The target is FAD synthase from Nitrososphaerota.

Target sequence: MLKSSKRVILSSIYVSQIDGTNPIERIKEKTAWSDDQINSEIDDLIKNQFVNEDKKSLTESGRSSLKVVLAGGVFDIIHPGHIYTLNAAKELGDVLVVVVATDNTTVKMKKRQPLHSQEQRQELVNSLSMVDLCLIGQEEKKSI

Starting nanobody, numbered sequentially along the chain: EVQLVESGGGLVQAGGSLRLSCVASGITDDLVFMAWYRQPPGNERDWVATILNDATKYADSVKGRFTVSRDNAKNTLYLQMNSLEPEDTATYYCWDIERNIWGQGTLVTVSS

The two are predicted to dock like this:
């Protein structure tokens, strides 16, 4: 199967398609590779039909080679337990997507207002090195 | 086969609102992982928003004004656009991330 270095490139392109970020900058951050090294690896992935010729999107084969792991939580005040759990989740796959609970859902679950807004929690969680993409969950559409 | 068709575009005055729809046909599964992109005239496609099940993320330029939602019973993805500005003028595309399928686009023009 694919080498782990090529999986980092594929996952970075995948995430960049979803959140509008630059895949080259993301790969540099994770690998410390030069532009030339990154472009050479991407060219190999194009030849093997994992990346499209635009260098910005994955083929069906490229996408199917990746495992996406989903984790969820409030993540109001990030502590070592969160870091341990997120690292463990990342080890299960190639892309870790984290969903943070909305402010309203947090109030219903925890019976208190979160210290940080859902947007702040999303920003903080998205800054963690093992987290590839952080989304905000949906509001509960009715109360019971 | 599987197709995505956007609709709801048109001409709207600045400050107005518009709701785009993206209807999926030829599928039996839910629309799980979807995105909205837009292409302003003469420019490249820009990411607008992403939805995974019920979880969302928005581009900074639309945050607070645009909302993505989904109706699985209708196999439809929505983009509610409020407080529209002339720079929101673009062709809007929905994208099924997992299937790597794009719609044909729907044009939104925001006049001053």
């Amino acid at each position: 199967m694919l080498k782990s270095s090529k999986r980092v490139i594929l996952s970075s392109i995948y995430v960049s398609q979803i959140d509008g970020t630059n895949p080259i900058e993301r790969i540099k951050e994770k690998t410390a590779w030069s532009d030339d090294q990154i472009n050479s690896e991407i060219d190999d992935l194009i030849k093997n039909q994992f990346v499209n010729e635009d260098k910005k999107s994955l083929t069906e084969s490229g996408r199917s080679s990746l495992k996406v792991v989903l984790a969820g939580g409030v993540f109001d005040i990030i502590h070592p337990g969160h870091i341990y759990t997120l690292n463990a989740a990342k080890e299960l796959g190639d892309v870790l997507v984290v969903v943070v609970a909305t402010d309203n859902t947090t109030v219903k679950m925890k019976k208190r207002q979160p210290l940080h807004s859902q947007e702040q929690r999303q920003e903080l969680v998205n800054s963690l090195s093992m987290v590839d993409l952080c989304l905000i969950g949906q509001e509960e559409k009715k109360s019971i | 086969e599987v197709q995505l068709v956007e609709s709801g575009g048109g001409l709207v005055q600045a400050g107005g609102s518009l709701r785009l729809s993206c209807v999926a046909s030829g599928i039996t599964d839910d629309l799980v992982f979807m995105a909205w992109y837009r292409q302003p005239p003469g420019n490249e496609r820009d990411w607008v928003a992403t939805i995974l099940n019920d979880a969302t993320k928005y581009a900074d330029s639309v945050k607070g004004r645009f909302t993505v939602s989904r109706d699985n019973a209708k196999n439809t993805l929505y983009l509610q656009m409020n407080s529209l500005e002339p720079e929101d003028t673009a062709t809007y595309y929905c994208w099924d991330i997992e299937r790597n399928i794009w719609g044909q686009g729907t044009l939104v023009t925001v006049s001053s």

All structures and binding effects described here come from prediction, and none was measured.

A55M/W95T/N100I was predicted to impair binding relative to the starting nanobody, which remained the template. In the binder, Ala55 of CDR2 had rested against the target's Val99 and Leu135, Trp95 of CDR3 had covered Gln17, and Asn100 had hydrogen-bonded to the Leu58 backbone. The mutant could not be placed reliably on the target. Crowding by methionine or loss of the broad indole surface may have contributed.

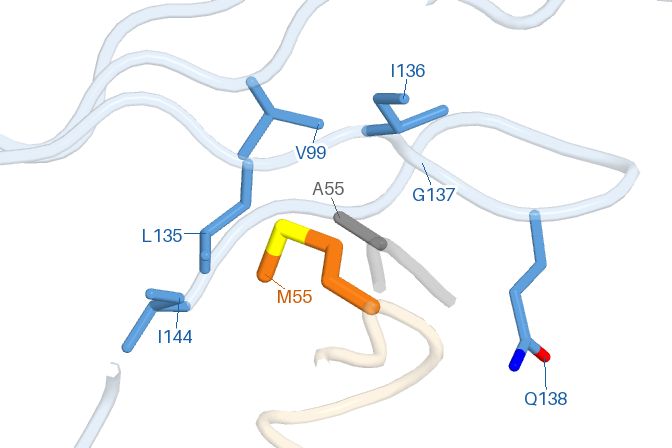
A55M near target Val99, Leu135 and Ile136, with the old side chain in gray, the new one in orange and target residues in blue. Each close-up shows one of several predicted models, with close polar atoms joined by dashes; the description keeps to bonds found in a majority of the models.

Predicted binding was reduced by L52F/E98A. The binder's Leu52, in CDR2, had lain against target Leu135, while its Glu98, in CDR3, had formed a salt bridge with Arg63. Alanine cannot pair with a charge, and a rigid phenyl ring may fit poorly where leucine sat. With no dependable model of the complex, neither substitution could be singled out.

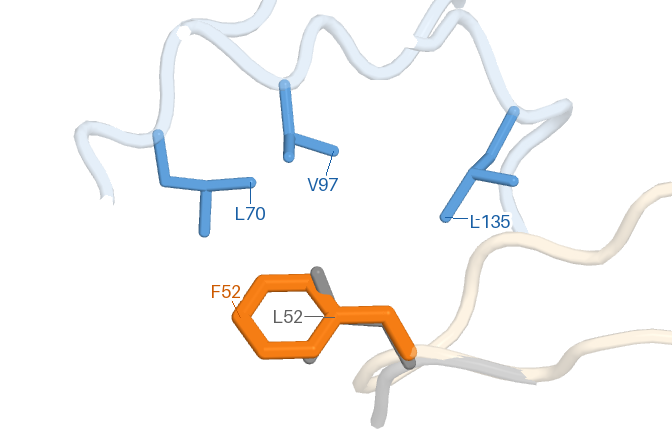
L52F, overlaid on the template's pose, with target Leu70, Val97 and Leu135.

K57D/I97L came out behind in the prediction. Lys57 of CDR2 had touched the target's Leu135, whereas Ile97 of CDR3 had only grazed Tyr14 and Ile18. The mutant's position was uncertain, but aspartate offers less hydrocarbon surface than lysine and could have been repelled by the target's nearby Asp19.

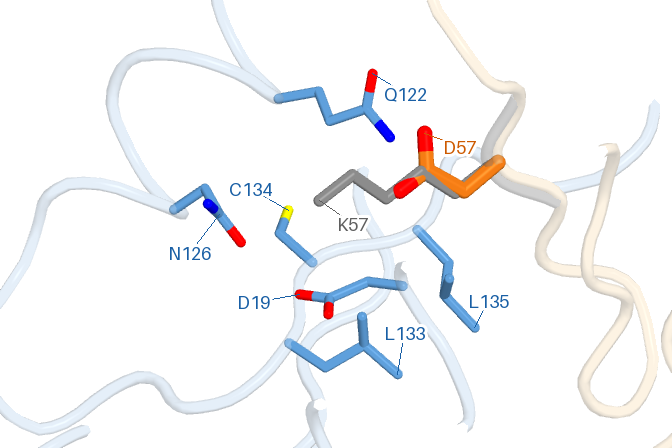
K57D, overlaid on the template's pose, with target Asp19, Leu133 and Leu135.

With T50K/A55V, predicted affinity decreased. The binder's Thr50, in CDR2, had both hydrogen-bonded to the backbone of target Ile18 and made nonpolar contact with that residue, a dual role suited to its hydroxyl and methyl groups. No clear binding mode emerged. Lysine was probably too long for this role, and valine added bulk where Ala55 had met Val99 and Leu135.

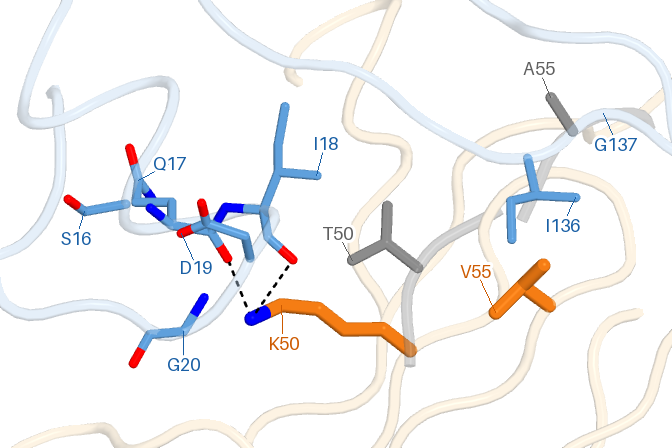
T50K and A55V with target Gln17, Ile18, Asp19 and Ile136.

T50W/E98T was also predicted to impair binding and gave no trustworthy complex. Tryptophan replaced the small hydroxyl-bearing residue beside target Ile18 with a large ring system, plausibly disrupting a close fit. Threonine at binder position 98 removed the charge that had paired with Arg63, although the separate cost of that loss was unknown.

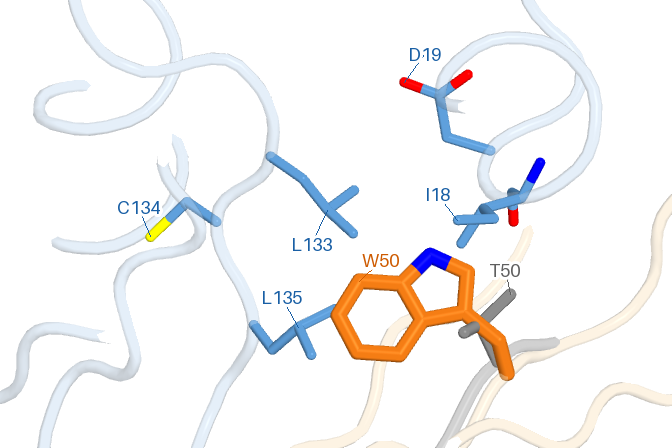
T50W, overlaid on the template's pose, with target Ile18, Asp19 and Leu135.

The prediction placed A55V/I97L/E98S behind the template. Its orientation on the target was unresolved, leaving the new contacts unknown. Valine again enlarged the binder's small residue facing Val99 and Leu135, leucine kept a bulky group near Tyr14 and Ile18, and serine gave up the ion pair with Arg63.

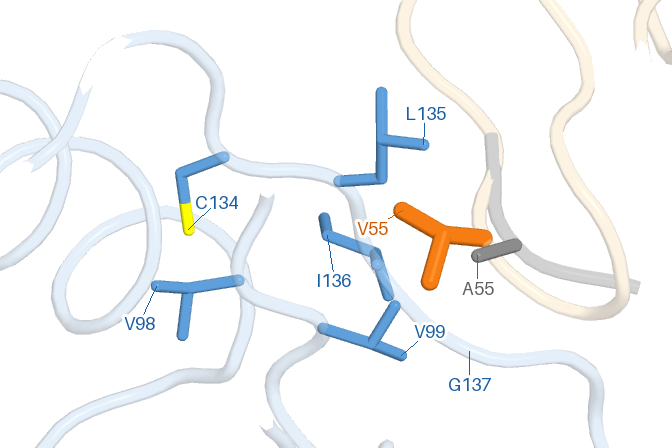
A55V, overlaid on the template's pose, with target Val99, Leu135 and Ile136.

For T50I/L52I, predicted binding was reduced. Isoleucine preserved the branched shape of the binder's Thr50 but lacked a hydroxyl to bond with the target's Ile18 backbone. At position 52, it moved the branch point of the side chain that had met Leu135. No reliable pose was found, suggesting that hydrophobicity alone was insufficient at one or both sites.

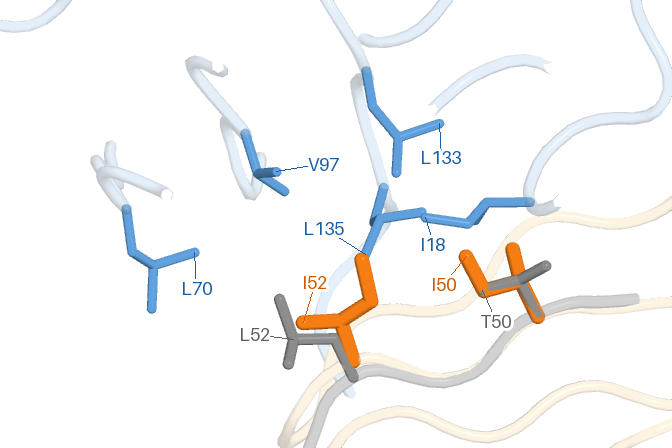
L52I and T50I, overlaid on the template's pose, with target Ile18, Leu70 and Leu135.

I97A/E98Q/N100V was predicted to improve binding greatly and became the template. Where the binder's Ile97 had scarcely reached the target, Ala97 made backbone hydrogen bonding possible with Tyr14 and Arg63. Gln98 merely brushed Arg63, and Val100 lay against that arginine in place of the hydrogen bond from Asn100 to Leu58. In CDR2, Leu52 gained contact with target Leu70, while Lys57 lost its packing against Leu135. The smaller residue at 97 may have let CDR3 approach more closely, though the substitutions were not tested separately. The Glu98 salt bridge was evidently dispensable in this combination.

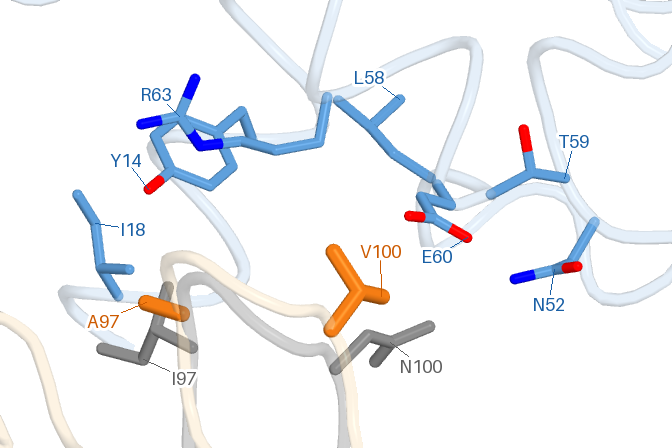
N100V and I97A with target Tyr14, Leu58, Glu60 and Arg63.

Predicted affinity decreased sharply with K57Y/A97F. In the template, Lys57 had only skimmed the target around Asp19 and Leu135, while Ala97 had taken part in the backbone hydrogen bonding with Tyr14 and Arg63. The mutant could not be positioned with confidence. A phenyl ring at 97 might have blocked the close approach that alanine allowed, and the tyrosine may have added crowding.

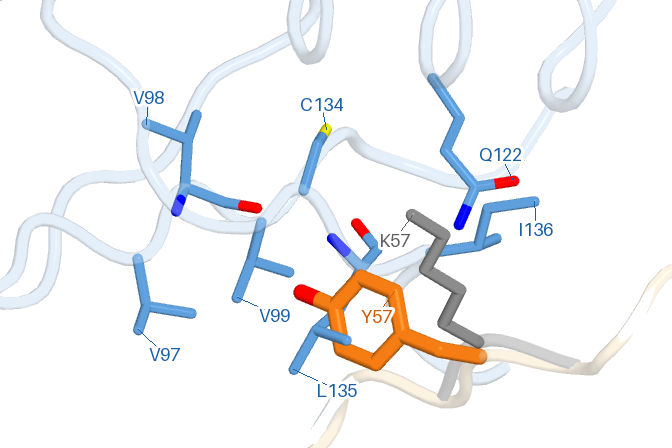
K57Y, overlaid on the template's pose, with target Val99, Gln122 and Leu135.

K57I/W95D came out far behind in the prediction, without a well-defined complex. Aspartate replaced the binder's Trp95, which had lain against target Gln17, with a small charged group that is costly to shield from water. This seemed the likelier liability, since Lys57 had been only loosely engaged, but an effect of isoleucine could not be excluded.

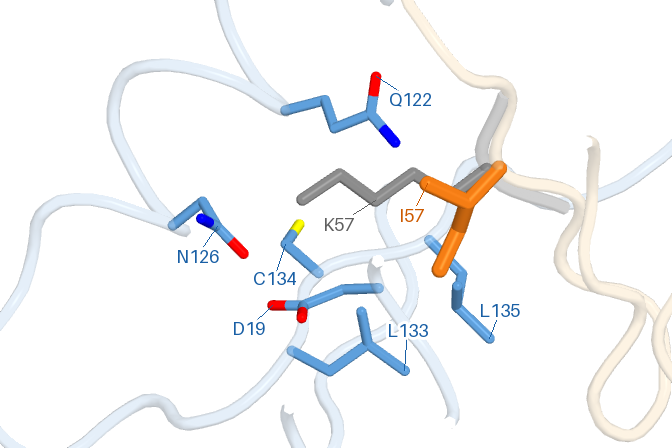
K57I, overlaid on the template's pose, with target Asp19, Gln122 and Leu135.

Predicted binding was improved by L31E/D54W, which was carried forward. Neither leucine nor glutamate at position 31 of CDR1 made a persistent contact with the target. In CDR2, Trp54 lay against target Gln138, as Asp54 had done. The indole may have offered more surface, but the contacts did not clearly explain the gain.

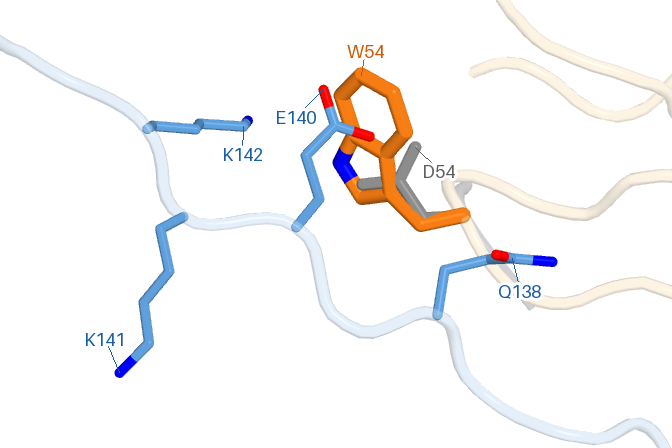
D54W with target Gln138, Glu140 and Lys142.

With W54D/K57Q, predicted affinity increased, and this mutant became the template. The restored Asp54 of the binder barely reached target Gln138, so the tryptophan contact was not required. Gln57 settled against Leu135, which Lys57 had only grazed. The binder's Glu31 also gained contact with Ile144, while Leu52 lost one with Val97. A neutral, flexible, polar side chain may suit position 57, where the nonpolar Leu135 lies close to polar and charged target residues.

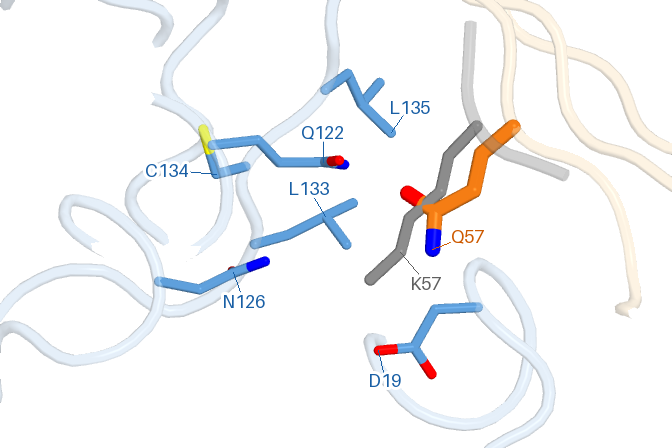
K57Q with target Asp19, Gln122, Asn126 and Leu135.

A55M/W95Y/R99E was predicted to impair binding severely, and no convincing pose was obtained. The binder's Ala55 had fitted against Val99 and Leu135, and its Trp95 against Gln17 and Ile18, whereas Arg99 of CDR3 had no lasting target contact. Methionine may have overfilled the first site, or tyrosine covered the second less well. An indirect effect of the charge reversal was also possible.

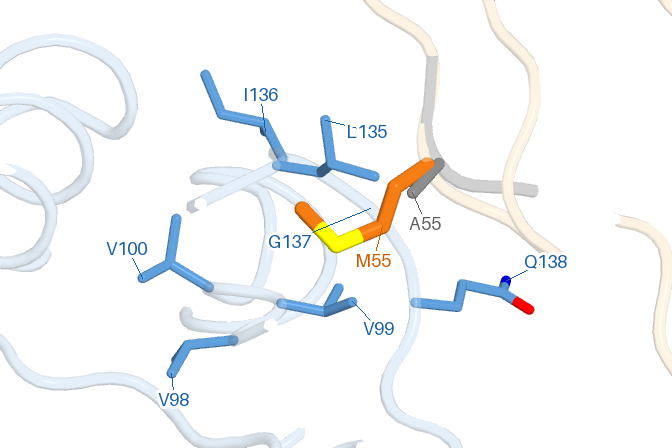
A55M, overlaid on the template's pose, with target Val99, Leu135 and Ile136.

Q57K/V100N, which restored two starting residues, came out behind in the prediction. Lys57 met target Leu135, as Gln57 had. Asn100 hydrogen-bonded to the backbone at Leu58 and Thr59 and still touched Arg63, but lacked the contact Val100 had made with Glu60. The binder's Asp54 and Gln98 gained backbone hydrogen bonds with Gln138 and Arg63, respectively, while Glu31 lost Ile144. Added hydrogen bonding thus brought no net benefit, perhaps because such bonds largely replace bonds to water, whereas valine buries nonpolar surface.

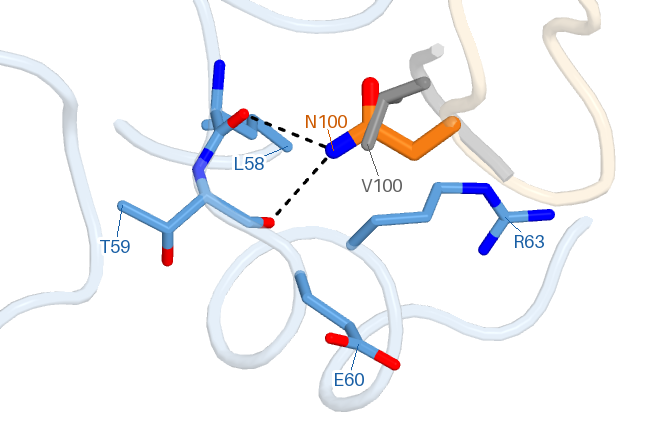
V100N with target Leu58, Thr59, Glu60 and Arg63.

Predicted binding was much reduced by L52Y/A55T. Both substitutions put larger, hydroxyl-bearing side chains on the part of CDR2 that had covered the target's Leu135 and Val99. The resulting complex was too uncertain to interpret, but extra bulk and polarity were plausibly ill suited to this hydrophobic strand surface.

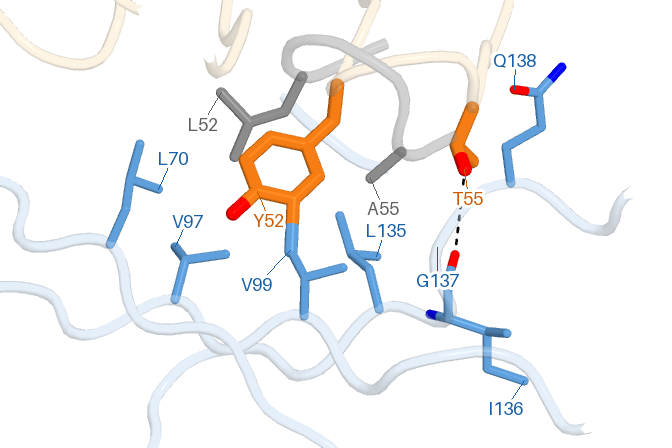
L52Y and A55T, overlaid on the template's pose, with target Leu70, Val99 and Leu135.

T56F/W95R/V100Y came out far behind in the prediction. The nanobody shifted on the target, and Phe56 in CDR2 touched Gln138 in place of the backbone pairing between Thr56 and Ile136. Arg95 left Gln17 and Ile18, forming a salt bridge with the target's Asp54 and a hydrogen bond with its Ser57. Tyr100 moved from Glu60 and Arg63 to the target's Asn52 and Asp54. Other contacts appeared, including a salt bridge from binder Glu31 to Arg63, but framework residues Tyr37 and Trp47 lost their hydrogen bonds to the Gln17 and Ile18 backbone. The new interactions apparently could not compensate for the original anchoring.

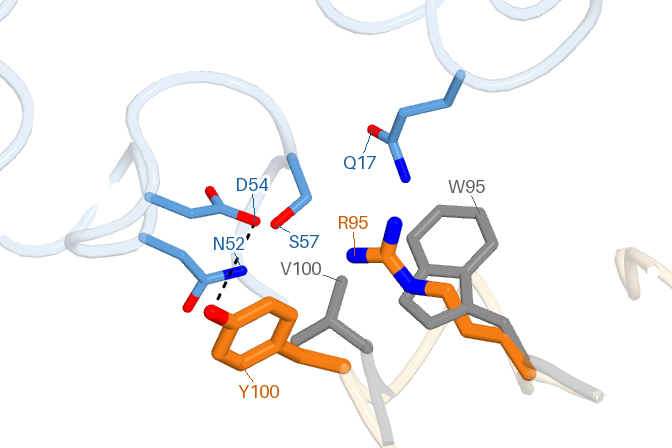
V100Y and W95R, with the template overlaid on the mutant's pose, near target Gln17, Asn52, Asp54 and Ser57.

The best design overall carried L31E/K57Q/I97A/E98Q/N100V. It came out far ahead of the starting nanobody in the prediction and had a confidently modelled interface.

Final sequence: EVQLVESGGGLVQAGGSLRLSCVASGITDDEVFMAWYRQPPGNERDWVATILNDATQYADSVKGRFTVSRDNAKNTLYLQMNSLEPEDTATYYCWDAQRVIWGQGTLVTVSS

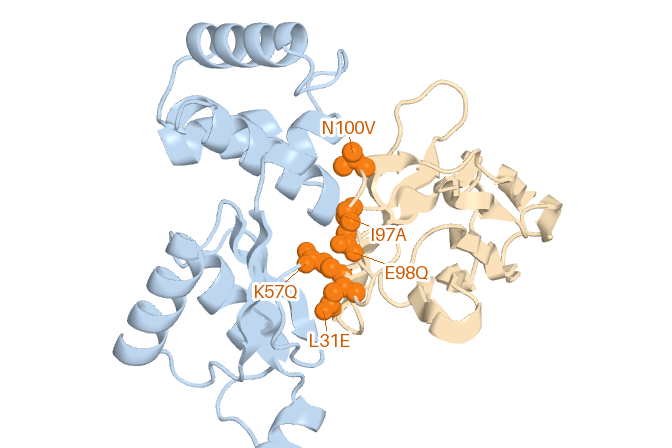
The final complex, with the target in pale blue, the binder in pale orange and side chains that differ from the start as orange spheres.

For this target, the predictions favored a close fit in three regions, although the preferences at individual positions were inferred from combined substitutions. Around target Gln17 and Ile18, the binder's Tyr37, Trp47 and small, hydroxyl-bearing Thr50 supplied hydrogen bonds to the backbone, while Phe33 and Trp95 provided aromatic cover. On the strand surface bearing Val99 and Leu135, the favored binder residues were leucine at 52, a small alanine at 55 and a neutral glutamine at 57, with Thr56 pairing backbone to backbone with Ile136. Near Tyr14, Glu60 and Arg63, the preferred combination was a small residue at 97, a neutral one at 98 and a compact nonpolar one at 100. At the margins, binder Glu44 paired with Lys56, and Glu31 touched Ile144 despite lying near the like-charged Glu140.

The predictions argued against enlarging binder positions 50 and 55, reshaping Leu52, replacing Trp95 or putting bulk back at 97. They also gave no support to adding salt bridges or hydrogen bonds at the expense of the packing and backbone contacts that held the nanobody in place.